# Designing an antibody against a Paracoccus N4 Gp49/Sf6 Gp66 family protein

The target is an N4 Gp49/Sf6 Gp66 family protein from Paracoccus: MTAQTMQNTVTAPAIEANILSQEFINPPSVPHMTLCVLRLRNGFAVIGEAAPADLANFDADYGRQLARADAIRKIWPFEGYLLRETLSQSGAEG

The starting antibody Fv, numbered sequentially along each chain: VH: EVQLQQPGPVLVKPGPSVKISCKASGFTFTDYDMHWVKQSHGKSLEWIGLVNPKSGKTYYNQQFKGKATLTVDTSSSTAYMDLNSLTSEDSAVYYCTRALLEDLGLDVWGTGTTVTVSS VL: QIVLTQSPALMAASPGEKVTITCSVSSSVYSWLIHWYQQKSETSPKPWIYGASDLASGVPVRFSGSGSGTSYSLTISSMEAEDAATYYCQQSLSLPLTFGGGTKLEIK

This is the structural model for those sequences.
């Protein structure tokens, strides 16, 4: 992490920059459910999921957007914890 | 600052078409889907559709298929909506709006364009 | 499509009163995909509450949101004159995206 990316807040651009890869899965037993696996640059992973309220309205591209959004919102509390830990160790704990 | 700028009010006759622009500034245009919303006088908000600015792929509310055409020009960071075959039922305020990536809420709304269709 | 029904359609409140606006959804929606907007006369809607309960930037803390499944609410703990506006709920789970019919809140 460079000095330009060290912040005292978690931001959406920083979370996006920390995503190394993404994978989408529609399990055969529930094909309208979309799973999204996001791997972060440190190797940590989260899974998001979404299914349509009405199967007739299923759209694969939108399902992937929903699942990805669900995964990202799960990253926020982990990044918040990590930031607090980092600030504590860098001497901000005076 | 993040903005979506639309033209001011337009007065048009029934029959022809109108093209409404939505100029984005203050953010990376290609990172966010652009949505369009209609608000008739005294009525709720109606979703028209969205366009993905990277691929140009569109999704339309069935009620607006054939009525609205959504396009983008990434070189100018501008989204467009073309309304064809205008009737008095198309008289409304039209908004463009940006969807957030993490919850798909509509966080930035354009200034709105009032379209009045009268003979 | 998912229908959102707001209640009441119109209400008035005196300064200091508690206000509750409800949004009933025709099928269950993940709460993080329910959003609220405030619109004042002649202006664009403003994001107000994201994900059922997260206040948008600049929204006074007297506002709160809650709910899950098919039932959501927006609450103002103590009405102020500047809170007079129309409030809309909206769902992002399914295309087409849909909005509630709005609740017009007036100051007495």
């Amino acid at each position: 992490m460079t000095a330009q990316t060290m912040q005292n807040t978690v931001t959406a651009p920083a979370i996006e920059a920390n995503i190394l890869s993404q994978e989408f899965i529609n399990p055969p037993s529930v094909p309208h459910m979309t799973l999204c696996v996001l791997r972060l640059r440190n190797g940590f992973a989260v899974i998001g999921e979404a299914a349509p309220a009405d199967l007739a309205n299923f759209d694969a591209d939108y399902g992937r957007q929903l699942a990805r959004a669900d995964a990202i919102r799960k990253i926020w509390p982990f990044e918040g914890y990590l930031l607090r830990e980092t600030l504590s160790q860098s001497g901000a704990e005076g | 600052e993040v903005q979506l700028q639309q033209p001011g009010p337009v007065l048009v006759k029934p029959g022809p078409s109108v093209k409404i622009s939505c100029k984005a500034s203050g953010f990376t245009f290609t990172d966010y889907d652009m949505h369009w919303v209609k608000q008739s006088h005294g009525k709720s908000l109606e979703w028209i559709g969205l366009v993905n600015p990277k691929s140009g792929k569109t999704y339309y509310n069935q009620q607006f298929k054939g009525k609205a055409t959504l396009t983008v020009d990434t070189s100018s960071s501008t989204a467009y909506m073309d309304l064809n075959s205008l009737t008095s039922e198309d008289s409304a305020v039209y908004y463009c709006t940006r969807a957030l990536l993490e919850d798909l809420g509509l966080d930035v709304w354009g200034t709105g364009t009032t379209v009045t269709v009268s003979s | 499509q998912i229908v959102l029904t707001q209640s009441p359609a119109l209400m008035a409140a005196s300064p200091g009163e508690k206000v509750t606006i409800t949004c009933s959804v025709s099928s269950s929606v993940y709460s993080w995909l329910i959003h609220w907007y405030q619109q004042k006369s002649e202006t664009s809607p403003k994001p107000w509450i994201y994900g059922a309960s997260d206040l948008a930037s600049g929204v006074p803390v007297r506002f709160s949101g809650s709910g899950s499944g098919t039932s959501y609410s927006l609450t103002i703990s103590s009405m102020e004159a500047e809170d007079a506006a129309t409030y809309y709920c909206q769902q992002s789970l399914s295309l087409p995206l849909t909005f509630g019919g709005g609740t017009k809140l007036e100051i007495k």

Every structure and binding verdict here comes from computation, not measurement.

## The light-chain loops and heavy CDR1

What happens when the starting design takes light Ser28Gly and light Ser94Leu?

Prediction: Binding is far weaker. Both serines only graze target Ala53, with Ser94 also brushing Tyr62, and the variant has no reliable pose. Such faint contacts do not explain the loss, so the starting sequence remains the working design.

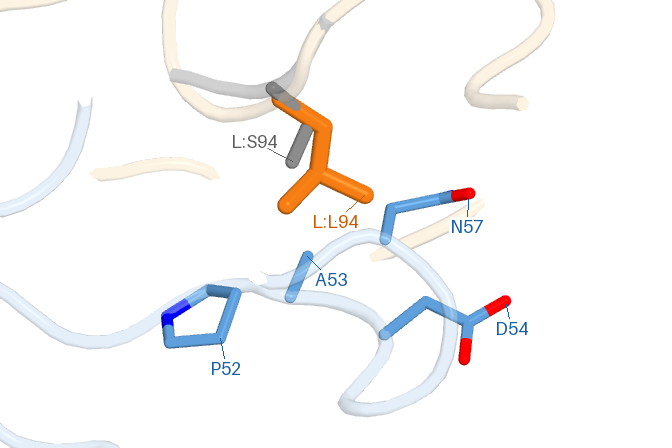
Light Ser94Leu overlaid on the earlier pose near target Pro52, Ala53 and Asp54, with the old side chain gray, the new one orange and target residues blue. Here and below, any dashes link polar atoms that lie close in one sampled model; the text follows the consensus of the predictions, so the two can differ.

How do light Leu93Trp and light Leu97Phe fare?

Prediction: The variant ranks about the same and is not kept. Trp93 trades target Ala53 for Ala51 and Pro52, while Phe97 turns a faint touch on Tyr62 into packing. Heavy Leu104 loses target Leu66 and light Tyr30 loses Ala50, perhaps cancelling any gain.

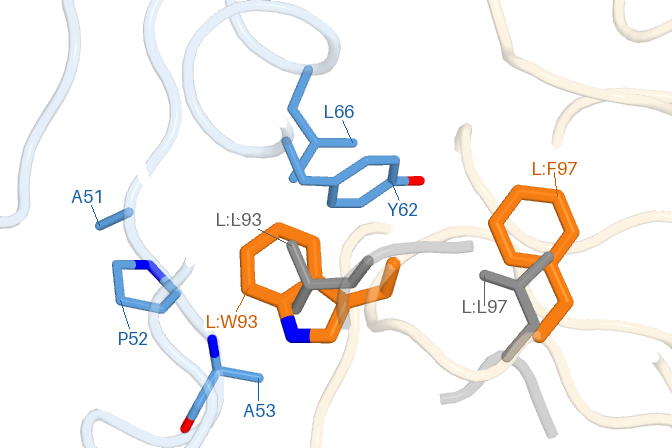
Light Leu93Trp and Leu97Phe with target Ala51, Pro52, Ala53 and Tyr62.

What about heavy Asp31Ile with light Leu97Trp?

Prediction: Binding is stronger, and this becomes the working design. Asp31 has no lasting contact, whereas Ile31 packs against target Pro13 and Glu16, also removing a negative charge near that glutamate. Trp97 packs on target Tyr62 and hydrogen-bonds to it, which leucine's side chain cannot do. Either mutation may contribute. Meanwhile heavy Leu101 gains target Ile72, though heavy Leu104 leaves Tyr62 and Leu66.

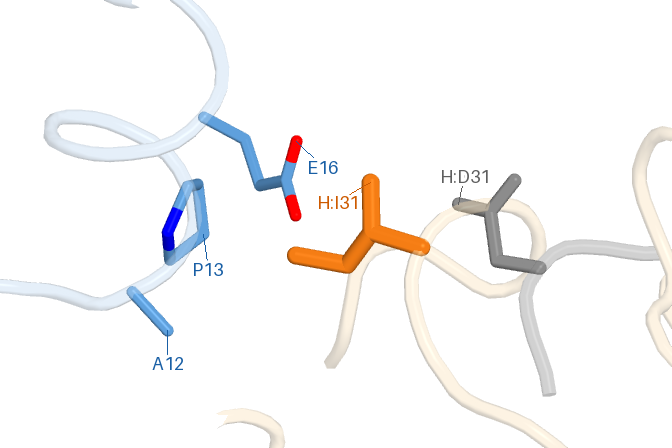
Heavy Asp31Ile beside target Ala12, Pro13 and Glu16.

## Heavy CDR2 and CDR3 along the target's helices

What follows from heavy Tyr59Lys and light Ser92Phe?

Prediction: This is a much poorer predicted binder, with no trustworthy pose. In the working design, Tyr59 rests on target Asp61 and the Ser92 backbone hydrogen-bonds to target Tyr62. Lysine should suit an acidic neighbor, so crowding by Phe92 is a plausible but unproven cause.

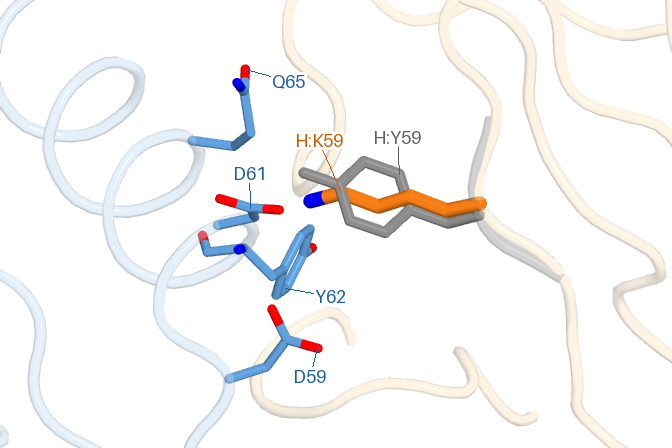
Heavy Tyr59Lys overlaid on the earlier pose near target Asp59 and Asp61.

How does heavy Tyr59His combine with heavy Leu104Ile?

Prediction: The pair is computed to be strongly unfavorable. Tyr59 lies against target Asp61 and Leu104 against Ala69, but the variant cannot be placed with confidence. Either the smaller ring or isoleucine's branching near the backbone could disturb the fit.

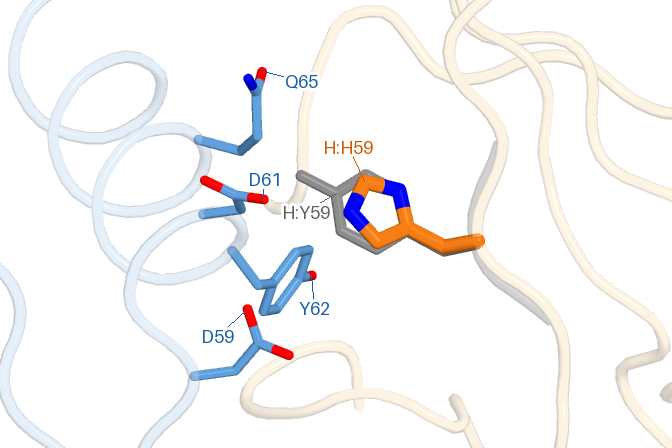
Heavy Tyr59His overlaid on the earlier pose near target Asp61 and Tyr62.

What do heavy Glu102Phe and light Trp97Pro do?

Prediction: Binding is much weaker, and no dependable pose emerges. Glu102 packs against target Ile72, Arg73 and Trp76 and hydrogen-bonds to Trp76, while Trp97 engages Tyr62. Neither new side chain can form those hydrogen bonds, and proline may also reshape its loop.

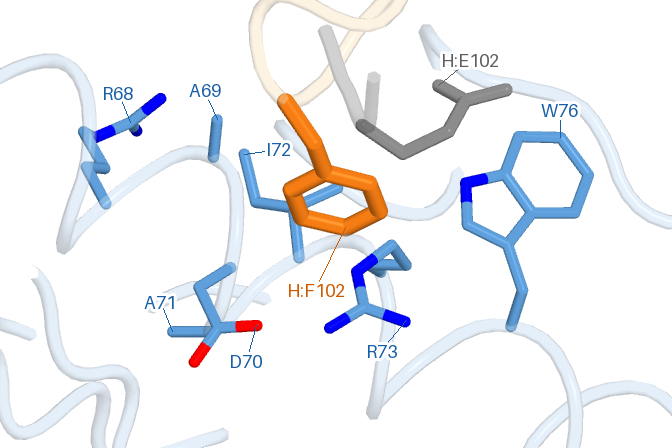
Heavy Glu102Phe overlaid on the earlier pose near target Ile72, Arg73 and Trp76.

Where do heavy Glu102Ile and light Ser92Asn rank?

Prediction: They rank far worse, and the pose is uncertain. Isoleucine cannot supply Glu102's hydrogen bond to target Trp76 or its negative charge beside Arg73. Asparagine might disturb the backbone that bonds to target Tyr62, but the two effects cannot be separated.

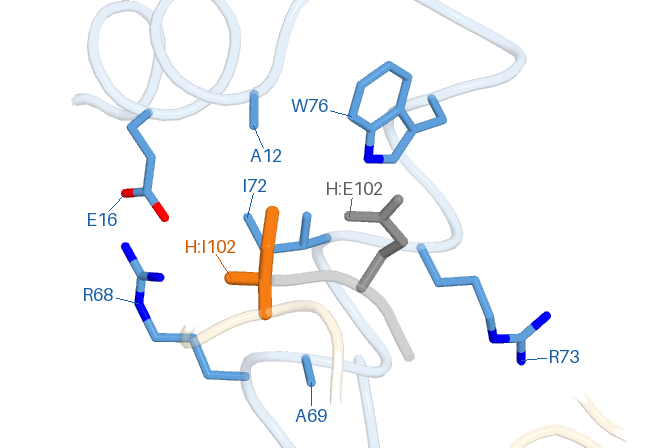
Heavy Glu102Ile with target Ile72, Arg73 and Trp76.

What comes of heavy Leu104Phe and light Ile34Leu?

Prediction: The variant is a better predicted binder, and both mutations carry forward. Leu104 packs only on target Ala69, whereas Phe104 spans Tyr62, Gln65, Leu66 and Ala69, its flat ring plausibly covering more of the helix. Heavy Tyr32 also gains target Ala12. Light 34 has no steady contact before or after, though an indirect effect is possible.

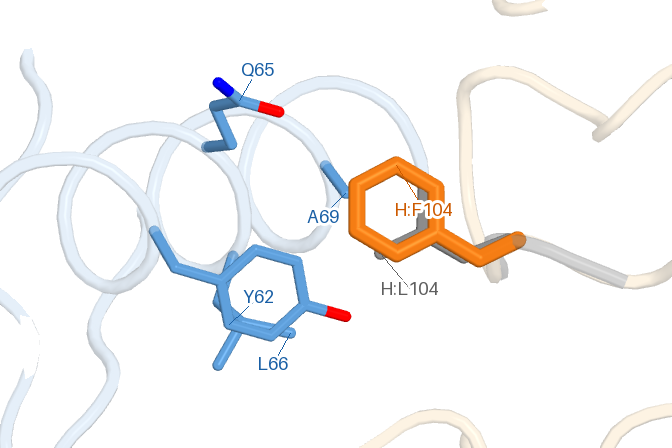
Heavy Leu104Phe against target Tyr62, Gln65, Leu66 and Ala69.

How does the design respond to heavy Ile31Gly and heavy Phe104Trp?

Prediction: Binding weakens sharply, leaving no convincing pose. Glycine removes the side chain that now packs on target Ala12, Pro13 and Glu16, and tryptophan may be too large for Phe104's place on the helix. Either could be responsible.

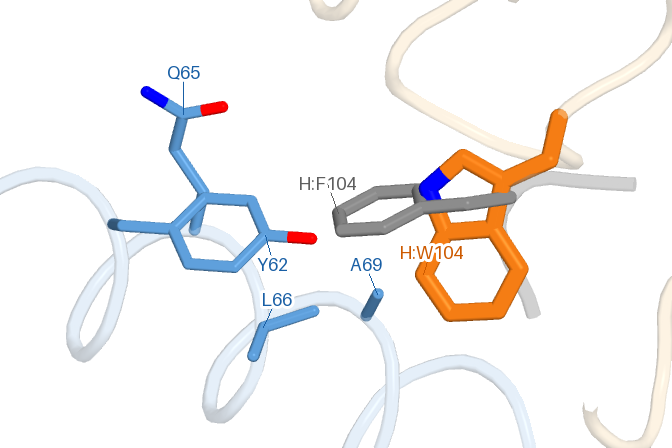
Heavy Phe104Trp with target Tyr62, Gln65, Leu66 and Ala69.

What is the effect of heavy Tyr59Arg with heavy Leu100Arg?

Prediction: The variant ranks better and becomes the working design. Tyr59 packs on and hydrogen-bonds to target Asp61, while Arg59 forms salt bridges with both Asp59 and Asp61. Matching that acidic pair is a likely reason. Heavy 100 makes no stable contact as either residue, but its contribution is not tested separately.

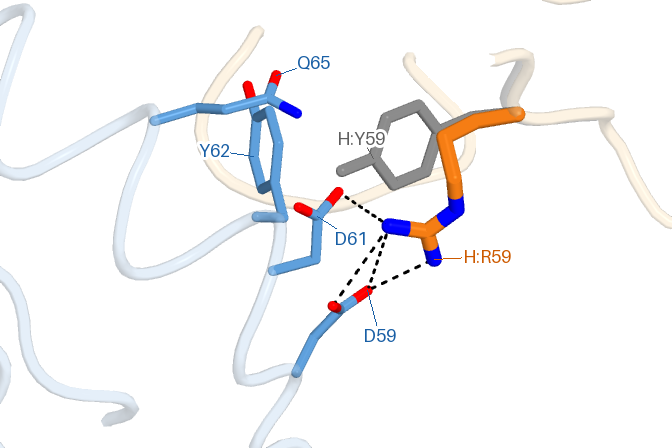
Heavy Tyr59Arg beside target Asp59 and Asp61.

And heavy Glu102Lys together with heavy Phe104Leu?

Prediction: The combination is computed to be unfavorable. Lys102 still packs on target Ile72, Arg73 and Trp76, but loses the hydrogen bond to Trp76 and brings positive charge near Arg73. Leu104 keeps only Ala69 from the patch that phenylalanine covers.

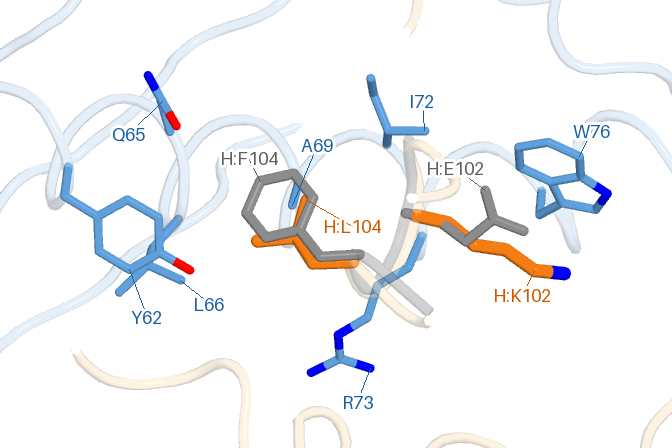
Heavy Glu102Lys and Phe104Leu with target Ala69, Ile72, Arg73 and Trp76.

## The CDR3 loops and their neighbors

What do heavy Leu101Ile and light Leu93Ile bring?

Prediction: Binding is essentially unchanged, so neither is adopted here. Ile101 keeps target Glu16 and Ile72 and adds Ala12, and light Tyr30 regains target Ala50. Ile93, like leucine, only skims target Tyr62 and Leu66. Extra contacts do not always improve the ranking.

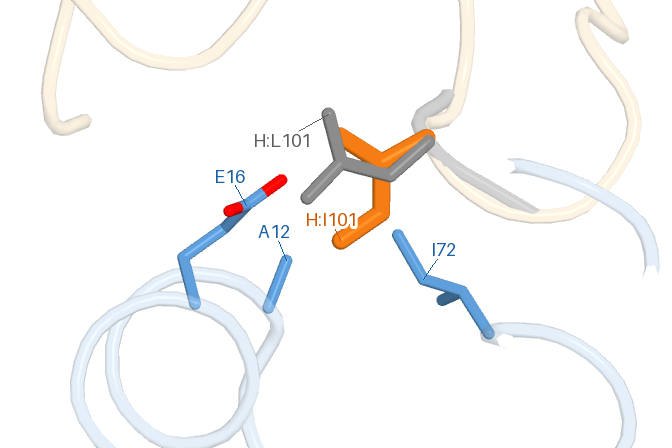
Heavy Leu101Ile among target Ala12, Glu16 and Ile72.

What if heavy Leu101Ile is paired with light Leu93His?

Prediction: Binding is stronger, and both mutations join the working design. Ile101 and light Tyr30 make the same gains as in the previous variant, but His93 hydrogen-bonds to the backbone of target Ala51 and packs on Ala53. The two variants differ only at light 93, so histidine accounts for the advantage, probably because its polar ring can bond to this loop.

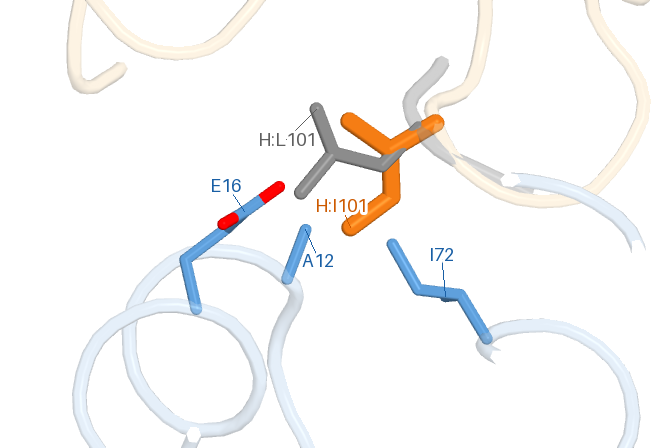
Heavy Leu101Ile with target Ala12, Glu16 and Ile72.

How do heavy Ile31Val and heavy Phe104Leu compare?

Prediction: They rank about level with the working design, which stays. Val31 keeps target Ala12 and Pro13 but loses Glu16, and Leu104 retains only Tyr62. Heavy Arg59 loses its bridge to target Asp61, while heavy Asp33 gains a possibly compensating hydrogen bond to Gln65. Phe104 is therefore not indispensable, which casts suspicion on Lys102 in the earlier pairing.

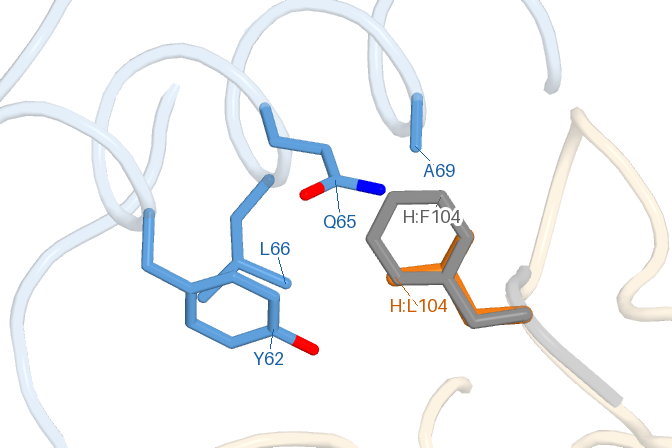
Heavy Phe104Leu near target Tyr62, Gln65, Leu66 and Ala69.

What results from light His93Ser and light Leu95Pro?

Prediction: This is a poorer predicted binder. Ser93 gives up both the bond to target Ala51 and the packing on Ala53, likely because it is too short. Pro95 still contacts target Tyr62, as leucine does, but may alter the loop. Light Tyr30 also loses target Ala50, and heavy Thr28 loses Pro13.

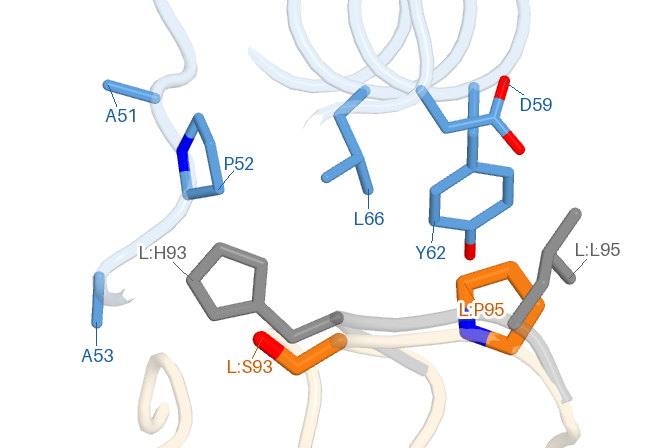
Light His93Ser and Leu95Pro with target Ala51, Ala53 and Tyr62.

What happens with heavy Arg59Lys and heavy Ile101Tyr?

Prediction: The variant ranks much worse. Lys59 preserves the salt bridges to target Asp59 and Asp61. Tyr101 keeps Ala12 and Ile72 but swaps Glu16 for Ile15 and Trp76, while heavy Glu102 loses Ile72 and heavy Thr28 loses Pro13. The bulky ring seems the likelier cause, although lysine is not cleared.

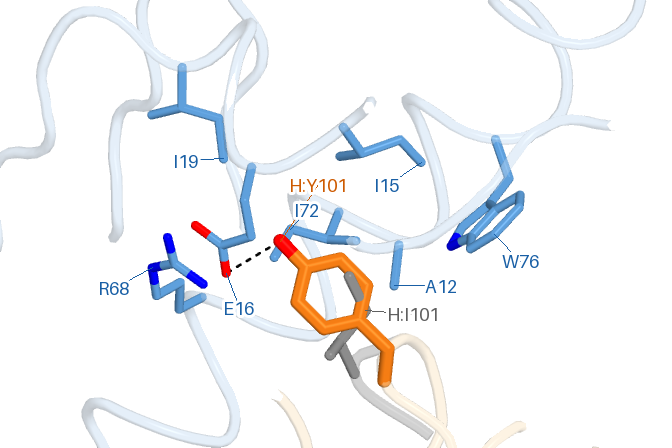
Heavy Ile101Tyr among target Ala12, Ile15, Glu16, Ile72 and Trp76.

How do light Tyr30Ile and light Ser92Phe perform?

Prediction: Binding is far weaker. Tyr30 packs on target Ala50 and hydrogen-bonds to the Ala51 backbone, whereas Ile30 makes no lasting contact. Phe92 keeps the backbone bond to target Tyr62, but light His93 loses Ala51 and Ala53. The hold on this target loop is largely gone, through either mutation or both.

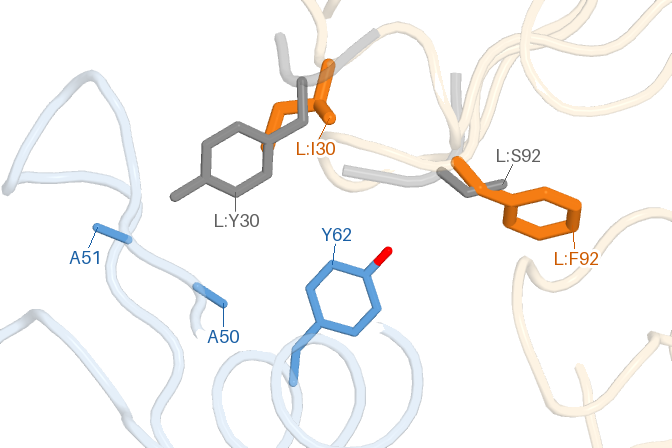
Light Ser92Phe and Tyr30Ile near target Ala50, Ala51 and Tyr62.

## What the predictions favor on this target

The best design ranks far better than the start and has a confidently modelled interface. It carries heavy Asp31Ile, Tyr59Arg, Leu100Arg, Leu101Ile and Leu104Phe, plus light Ile34Leu, Leu93His and Leu97Trp.

Its sequence: VH: EVQLQQPGPVLVKPGPSVKISCKASGFTFTIYDMHWVKQSHGKSLEWIGLVNPKSGKTRYNQQFKGKATLTVDTSSSTAYMDLNSLTSEDSAVYYCTRARIEDFGLDVWGTGTTVTVSS VL: QIVLTQSPALMAASPGEKVTITCSVSSSVYSWLLHWYQQKSETSPKPWIYGASDLASGVPVRFSGSGSGTSYSLTISSMEAEDAATYYCQQSHSLPWTFGGGTKLEIK

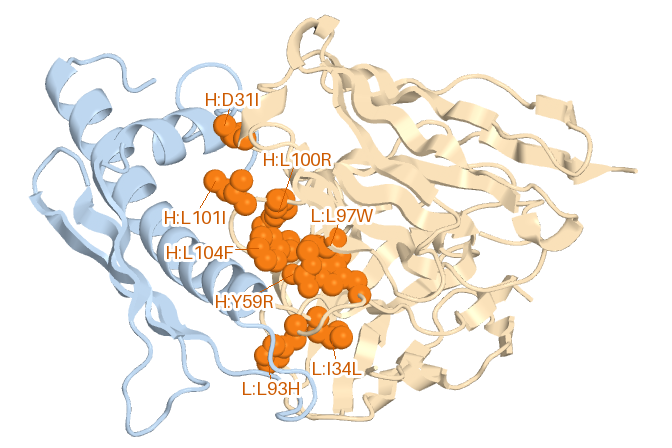
The final complex, with the target pale blue, the binder pale orange and changed side chains as orange spheres.

The predictions favor branched nonpolar side chains at heavy 31 and 101, facing target Ala12 and Glu16. Along the target helix from Tyr62 to Arg73, they favor Phe at heavy 104, where Leu can be tolerated, and Trp at light 97, alongside the unchanged light Trp32, Leu33 and Leu95.

Polar contacts complete the interface. Heavy Arg59 meets target Asp59 and Asp61, with heavy Lys57 also bridging to Asp61, and heavy Glu102 sits by target Arg73 and Trp76. Light Tyr30 and His93 offer hydrogen-bonding rings to the target's Ala51 backbone.

Changes to avoid include replacing light Ser92 or heavy Glu102, stripping the side chain from heavy 31, and placing Tyr at heavy 101, Trp at heavy 104 or Pro in light CDR3. Each appears only in poorer predicted binders, though always with a second mutation that may share the blame.